# A helical minibinder against an integrase core domain

## The starting design

The starting design was a minibinder of 73 residues that laid two helices against an integrase core domain protein from Eubacteriales.

Target sequence: MSQRKKNILRQQFQADRPNQIWVSDVTCFKLGNHYLYTCMILDLFSCKVIAYKISKKNSTQLITSTFKIAWEQRTPEAKLIFHSDRGSQYASRRFRQLLHERFIVQSFSNSGKPHDNAVAESFFATFKKEEAYRKNYTSEADFKWRVDSYIEFYNTQRPHHTLKNLTPCQVEDVFMKGNA

Starting binder sequence: MKNYTEGEKKYLREMLSLLIRFEKINLADVQEEFRKYLASGNPDPEEIADYRERIADYRETLEDSIRKYREVQ

The predicted pose of the binder on its target:
């Protein structure tokens, strides 16, 4: 990546309000003889998980469904940046068109540049360590229930050091009250 | 869409300018990926056709954004 391209991306990854930058990734968890895939979307301003979905298939439909949940709940400004890796689902024509129709800027991480978004990478790593790999799951329903519970805990109760020890929901509440 | 206030025009120009900038980056990335694939020594004709289709899609997206930007001017 050229120096000019890197400089532009760094200028664009500082969020000072909700719904400026969304970051998304898919995590994989083995349950018995099959895999469960969780797509999550975070708002980079607050680090809040604003949408997620679990599926047996790592498909473009998983990504588009998760995005539509976030879109319907947040009704973001037209200057939204959606950031992900260059996985086939995120780079698919269907997903690219879905974002383009909404004037959403699509940004992709570089394979040779770790910590393109250290906050998002930290969240996904923490989710794996604190929930996906530390718990014994007996079923898909059990996994879904625990993911639901963890995300609720993460958004509403878990303080985040980089957020001055506020929870993601508290960060958004403070912003909304200051702009009401 | 063609009867915007000056404030709306400023907002659309800023939005479309940012969109165009990233779409140029994304197109350049796919073009570089294709160039590297062609240099790999034994490119598969089906993969070449796939790259060309993807590049055309990215170019069409960029051209659409540029057209909209010009319409706001």
């Amino acid at each position: 990546m050229s120096q000019r391209k890197k400089n532009i991306l760094r200028q664009q990854f500082q969020a000072d309000r909700p719904n400026q930058i969304w970051v998304s990734d898919v995590t994989c968890f083995k349950l018995g003889n099959h895999y469960l895939y969780t797509c999550m979307i975070l708002d980079l301003f607050s680090c809040k998980v604003i949408a997620y979905k679990i599926s047996k298939k790592n498909s473009t439909q998983l990504i588009t469904s998760t995005f539509k949940i976030a879109w319907e709940q947040r009704t973001p400004e037209a200057k939204l940046i959606f950031h992900s890796d260059r996985g086939s689902q995120y780079a698919s024509r269907r997903f690219r068109q879905l974002l383009h129709e909404r004037f959403i800027v699509q940004s992709f991480s570089n394979s040779g540049k770790p910590h393109d978004n250290a906050v998002a990478e930290s969240f996904f790593a923490t989710f794996k360590k604190e929930e996906a790999y530390r718990k014994n799951y007996t079923s898909e329903a059990d996994f879904k229930w625990r993911v639901d519970s963890y995300i609720e805990f993460y958004n509403t109760q878990r303080p985040h050091h980089t957020l001055k020890n506020l929870t993601p929901c508290q960060v958004e509440d403070v912003f909304m009250k200051g702009n009401a | 869409m063609k009867n915007y206030t000056e404030g709306e025009k400023k907002y659309l120009r800023e939005m479309l300018s940012l969109l165009i900038r990233f779409e140029k980056i994304n197109l350049a990335d796919v073009q570089e990926e294709f160039r590297k694939y062609l240099a790999s020594g034994n490119p598969d004709p089906e993969e070449i056709a796939d790259y060309r289709e993807r590049i055309a899609d990215y170019r069409e997206t960029l051209e659409d954004s540029i057209r909209k930007y010009r319409e706001v001017q």

All structures and binding effects described here are computed estimates, and only experiments could confirm them.

The binder's first helix ran across the target from a loop carrying Ala78 and Lys79, over Phe103 and the strand from Val105 to Phe108, to Lys5 and Arg86. Its contacts were largely hydrophobic in the middle and more polar toward the ends. The second helix met a target helix bearing Arg93, Arg96 and His100. Each mutant was made from, and compared with, the best design so far, called the working design.

## The middle of the first helix

The first mutant combined F22L with D29E, and its modelled interaction was far weaker. The binder's Phe22 had packed between Leu9 and Gln12 on a target helix and Val105 and Ser107 on the strand, while its Asp29 had formed salt bridges with the target's Lys5 and Arg86. The mutant could not be placed reliably, so its contacts were unknown. Leucine lacks the broad ring and glutamate holds its charge farther out, and either difference might have mattered.

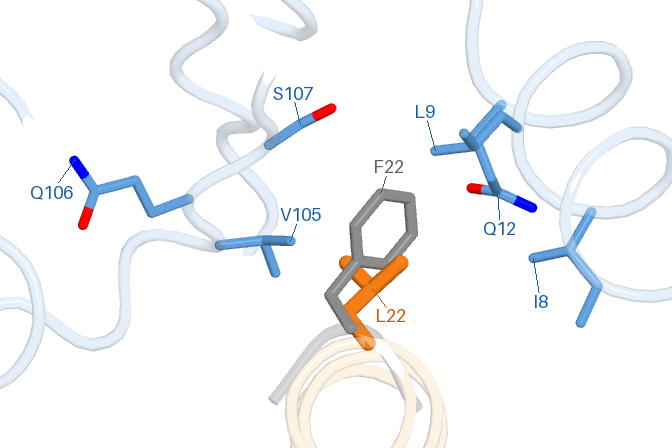
F22L overlaid on the working design's pose near Leu9, Gln12, Val105 and Ser107, with the old side chain gray, the new one orange and target residues blue. Throughout, dashed lines are the polar contacts of just the one model drawn; the description keeps to bonds found in a majority of the models.

Pairing L19W with D29Q also weakened the modelled interaction greatly. The binder's Leu19 had rested on the target's Phe103 and Val105, where tryptophan may have been too bulky. Glutamine at position 29 removed the charge that had complemented Lys5 and Arg86. No dependable binding arrangement emerged, and the two effects could not be separated.

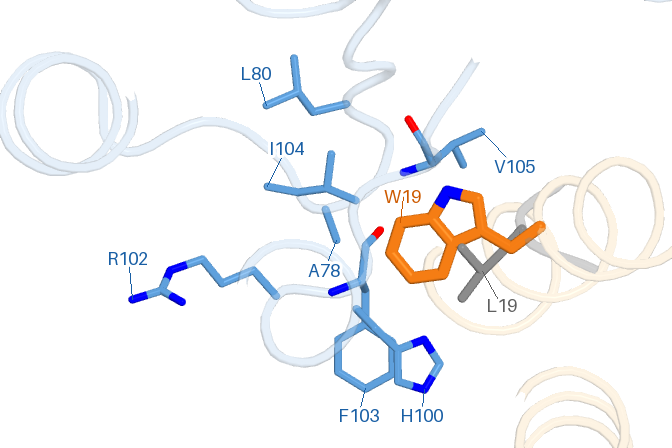
L19W overlaid on the working design's pose near the target's His100, Phe103, Ile104 and Val105.

With F22V alone, the modelled interaction became much weaker. Valine is hydrophobic but short, and probably could not span the space from the target's Leu9 and Gln12 to Val105 and Ser107 as the ring had. This single edit was enough to leave the binder's position uncertain.

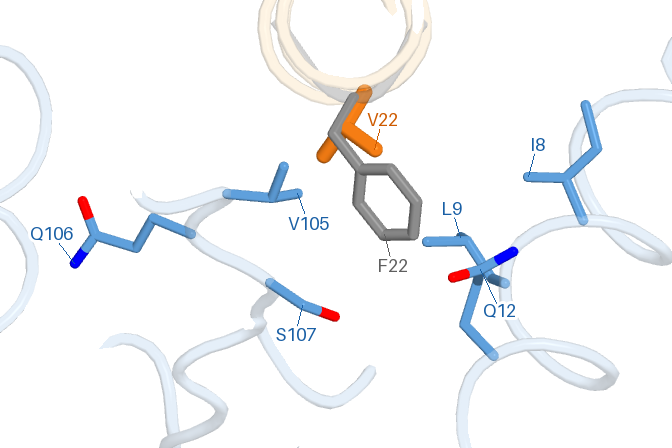
F22V beside the target's Leu9, Gln12, Val105 and Ser107.

## Contacts along both helices

A mutant carrying I25D and Y58Q had a far weaker modelled interaction. The binder's Ile25 had lain against the target's Lys5, and Tyr58, on the second helix, against Arg96. Lysine and arginine offer surfaces for packing as well as charges, and both edits replaced good packing groups with smaller, more polar ones. That may explain the loss, although the mutant had no reliable placement and neither edit was tested alone.

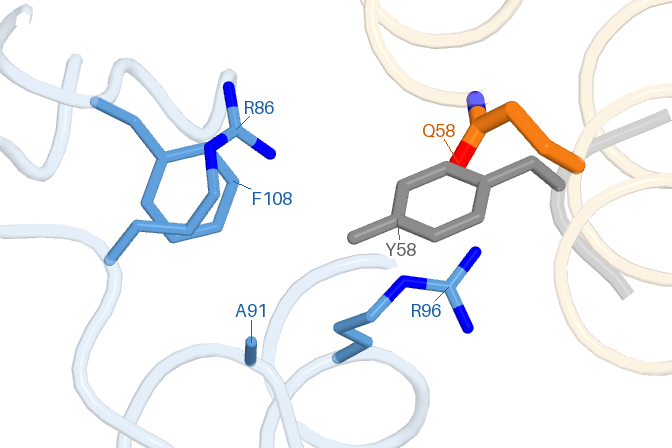
Y58Q overlaid on the working design's pose near the target's Arg86, Ala91, Arg96 and Phe108.

F22I, made on its own, left the modelled interaction much weaker, with no trustworthy model of the complex. Isoleucine is larger than valine, yet it too lacks the flat face that Phe22 had presented to the target's Leu9, Gln12, Val105 and Ser107. Hydrophobicity alone appeared insufficient here, and the ring's size and shape probably mattered.

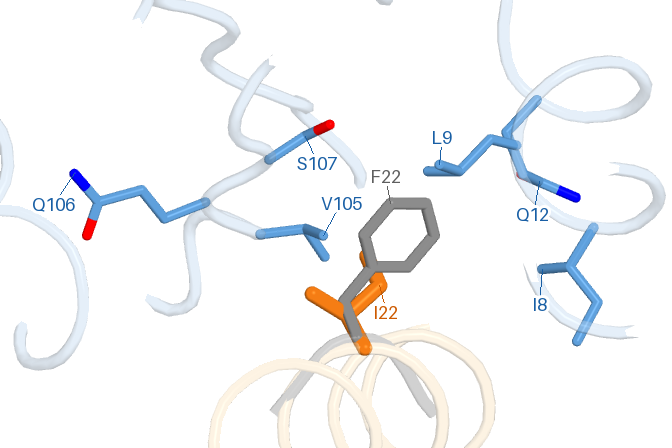
F22I overlaid on the working design's pose near the target's Leu9, Gln12, Val105 and Ser107.

When L18M and L19G were introduced together, the modelled interaction weakened sharply. Both binder leucines had touched the target's Val105, and Leu19 had also covered Phe103. Methionine is a fairly conservative replacement, whereas glycine removes the side chain and tends to destabilize helices. Glycine was thus the likelier cause, but the mutant's uncertain placement gave no way to check.

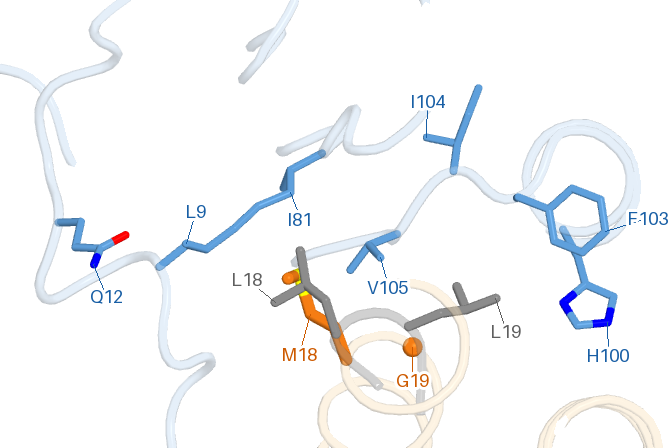
L18M and L19G beside the target's Leu9, Gln12, Ile81, Phe103 and Val105.

The single edit D57I produced a far weaker modelled interaction. Asp57, on the binder's second helix, had both packed against the target's Arg93 and formed a salt bridge with it. Isoleucine could supply nonpolar surface but no counter-charge. The absence of a convincing bound arrangement suggested that the charge pairing had helped to anchor this helix.

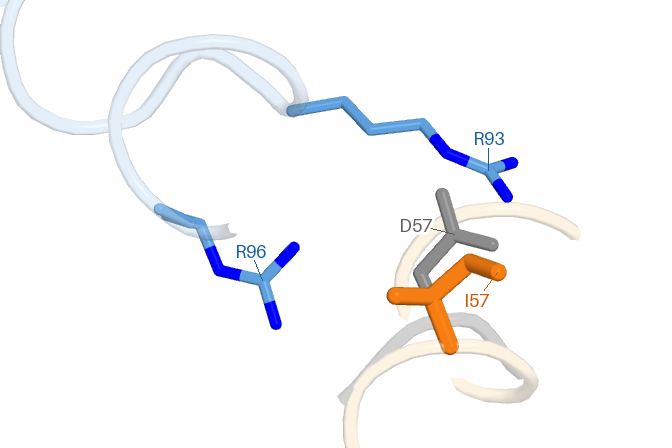
D57I overlaid on the working design's pose near the target's Arg93 and Arg96.

E23P and I25K together made the modelled interaction much weaker and left the binder's position unresolved. Its Glu23 had hydrogen-bonded to the target's His100, and proline would remove that bond while probably distorting the helix. Lysine in place of Ile25 would put a positive charge beside the target's Lys5. Either change could have been responsible.

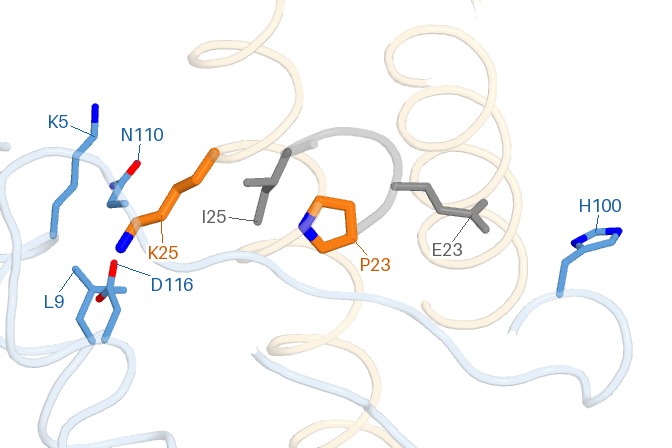
I25K and E23P with the target's Lys5, Leu9, His100, Asn110 and Asp116.

For N26Q, the modelled interaction was again far weaker. The binder's Asn26 had hydrogen-bonded to the backbone of the target's Gln106 and packed against Phe108. Glutamine carries the same amide one carbon farther out, yet the mutant could not be positioned with confidence. A strand backbone has little freedom to adjust, so this bond probably depended on the shorter reach of asparagine.

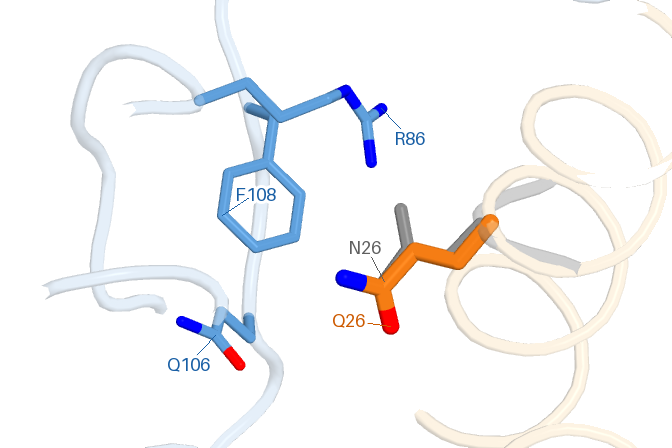
N26Q overlaid on the working design's pose near the target's Arg86, Gln106 and Phe108.

## The second helix and the surrounding surface

T61I greatly weakened the modelled interaction. The binder's Thr61 had sat against the target's His100, close to Arg96. Isoleucine keeps the branched shape but is larger and has no hydroxyl, which may have suited these polar neighbours poorly. No reliable complex was available to distinguish crowding from lost polarity.

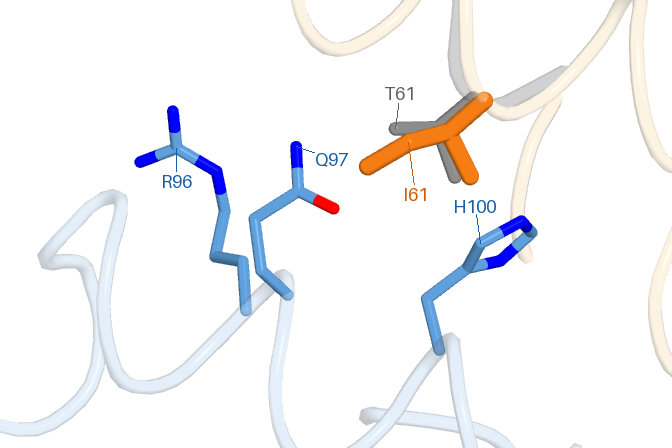
T61I beside the target's Arg96, Gln97 and His100.

The mutant with G41D and E47K left the modelled interaction essentially unchanged. Binder position 41 lay in a loop and position 47 in the second helix, and neither made a persistent target contact before or after. Elsewhere, the hydrogen bond from the binder's Tyr11 to the backbone of the target's Ala78 disappeared, suggesting that it was dispensable. The edits were not carried forward.

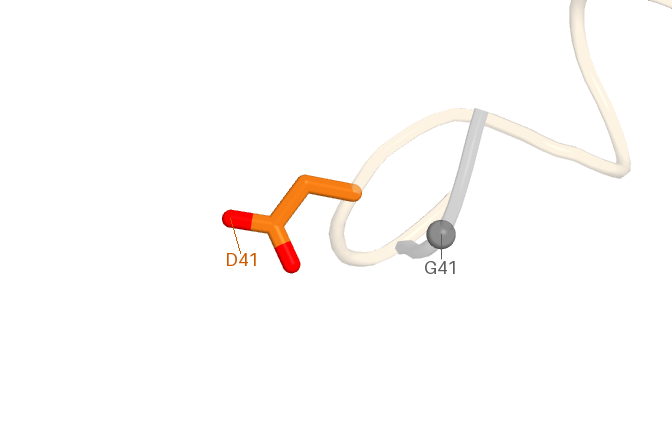
G41D, with no target residue close enough to be drawn.

Combining D29A with S65A gave a much weaker modelled interaction and no credible placement. Alanine at binder position 29 could not form salt bridges with the target's Lys5 and Arg86, whereas Ser65 had only grazed His100. The lost charge was the more plausible cause, though this pair did not isolate it.

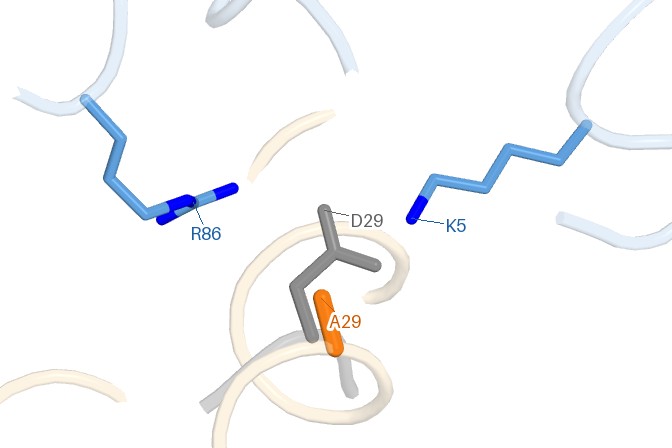
D29A overlaid on the working design's pose near the target's Lys5 and Arg86.

With D64Q and K68M, the modelled interaction weakened markedly. The binder's Asp64 had hydrogen-bonded to the target's His100, and Lys68 had lightly brushed His100 and Phe103. Both edits removed a charge, and glutamine also lengthened the hydrogen-bonding side chain. They may have disturbed the polar surroundings of His100, but the mutant's position was too uncertain to show this.

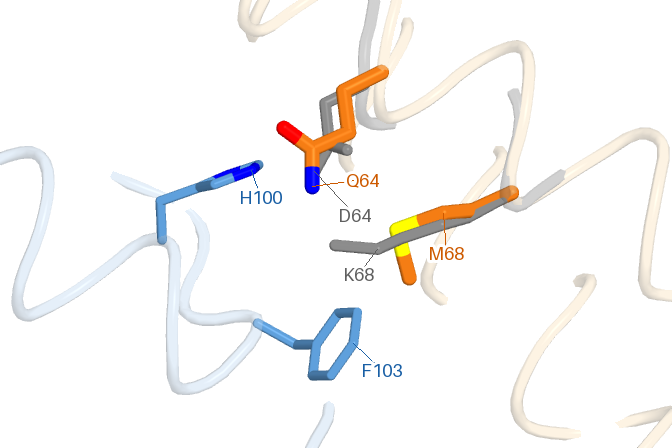
D64Q and K68M overlaid on the working design's pose near the target's His100 and Phe103.

## The first helix near Lys79 and Phe103

L19H paired with D29Y made the modelled interaction far weaker, again without a dependable bound arrangement. Histidine put a polar ring where the binder's Leu19 had covered the target's nonpolar Phe103 and Val105, and tyrosine replaced the charge facing Lys5 and Arg86. Every mutant that changed Asp29 had fared badly, but each had carried a second edit.

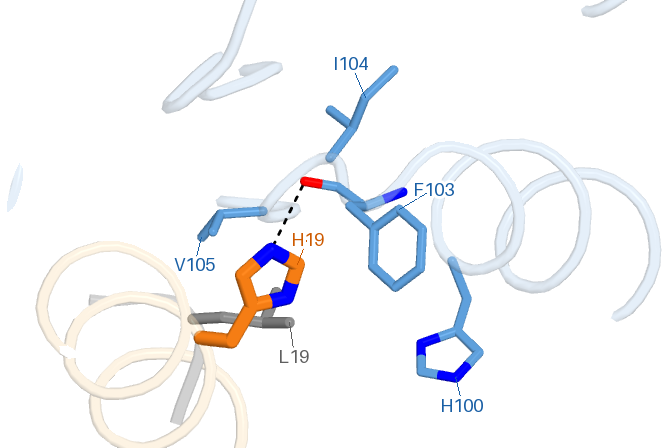
L19H beside the target's His100, Phe103, Ile104 and Val105.

With M15V, the modelled interaction became stronger. The binder's Met15 had packed against the target's Ala78, Lys79 and Phe103, whereas Val15 touched only Lys79. The hydrogen bond from the binder's Tyr11 to Ala78 was also lost. The contacts therefore did not explain the gain, although a shorter side chain may have let the helix settle more comfortably. This mutant became the working design.

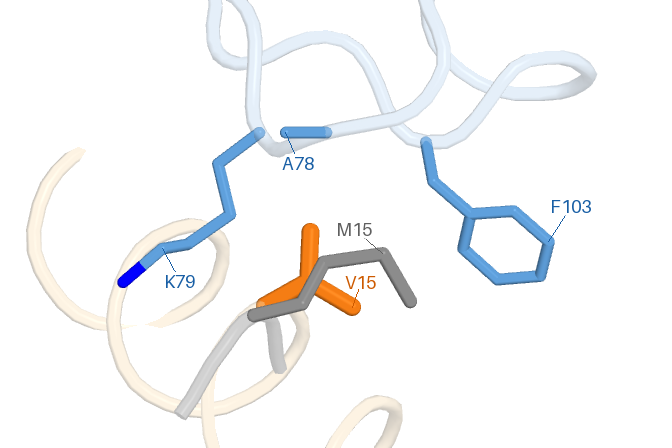
M15V beside the target's Ala78, Lys79 and Phe103.

Adding L19I and V30L to that design strengthened the modelled interaction further. The binder's Ile19 kept leucine's contacts with the target's Phe103 and Val105 and also reached Ile104. Leu30 just brushed Arg86, where Val30 had made no persistent contact. Unlike tryptophan, glycine or histidine, isoleucine preserved leucine's size and nonpolar character, and its different branching may have improved the fit. Neither edit could be credited alone, and both were kept.

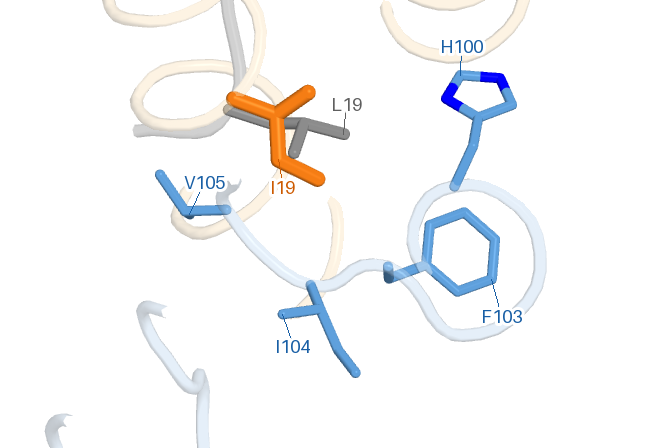
L19I beside the target's His100, Phe103, Ile104 and Val105.

## The resulting design

The best design overall carried M15V, L19I and V30L. Its modelled interaction was far stronger than that of the starting design, and its interface was predicted with confidence.

Final binder sequence: MKNYTEGEKKYLREVLSLIIRFEKINLADLQEEFRKYLASGNPDPEEIADYRERIADYRETLEDSIRKYREVQ

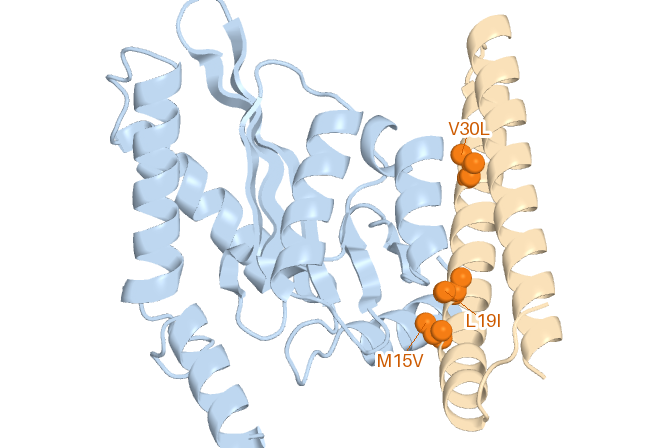
The whole final complex, with the target pale blue, the binder pale orange and the side chains that differ from the start as orange spheres.

Several unedited binder residues had different contacts in this model. Leu12 joined Leu16 on the target's Phe103, Glu33 joined Asp29 at Arg86, and Glu60 joined Asp57 at Arg93. Thr61 hydrogen-bonded to Arg96, and Lys68 to His100. The starting contacts of Glu14, Arg21, Glu23 and Ile25 were no longer evident, nor was the salt bridge from Asp29 to the target's Lys5.

## What this target wants from a binder

The predictions favored a hydrophobic first helix with closely fitted side chains. Binder position 22 called for phenylalanine between the target's Leu9, Gln12, Val105 and Ser107. Position 15 did better with valine than methionine, and position 19 appeared to suit a medium-sized aliphatic residue over the target's Phe103 to Val105, with isoleucine favored in combination with Leu30.

Around this core, they favored polar groups of the right length and charge: the binder's Asn26 at the backbone of Gln106, Asp57 at Arg93, and Thr61 beside Arg96 and His100. Paired edits gave less direct support for keeping Asp29 at Arg86, Tyr58 on Arg96, and Asp64 and Lys68 at His100.

The changes to avoid, according to the predictions, were smaller aliphatic residues at position 22, a longer amide at 26, and isoleucine at 57 or 61. Bulky or polar rings at 19, and glycine or proline within the first helix, were also suspect, though they were only tried alongside other edits.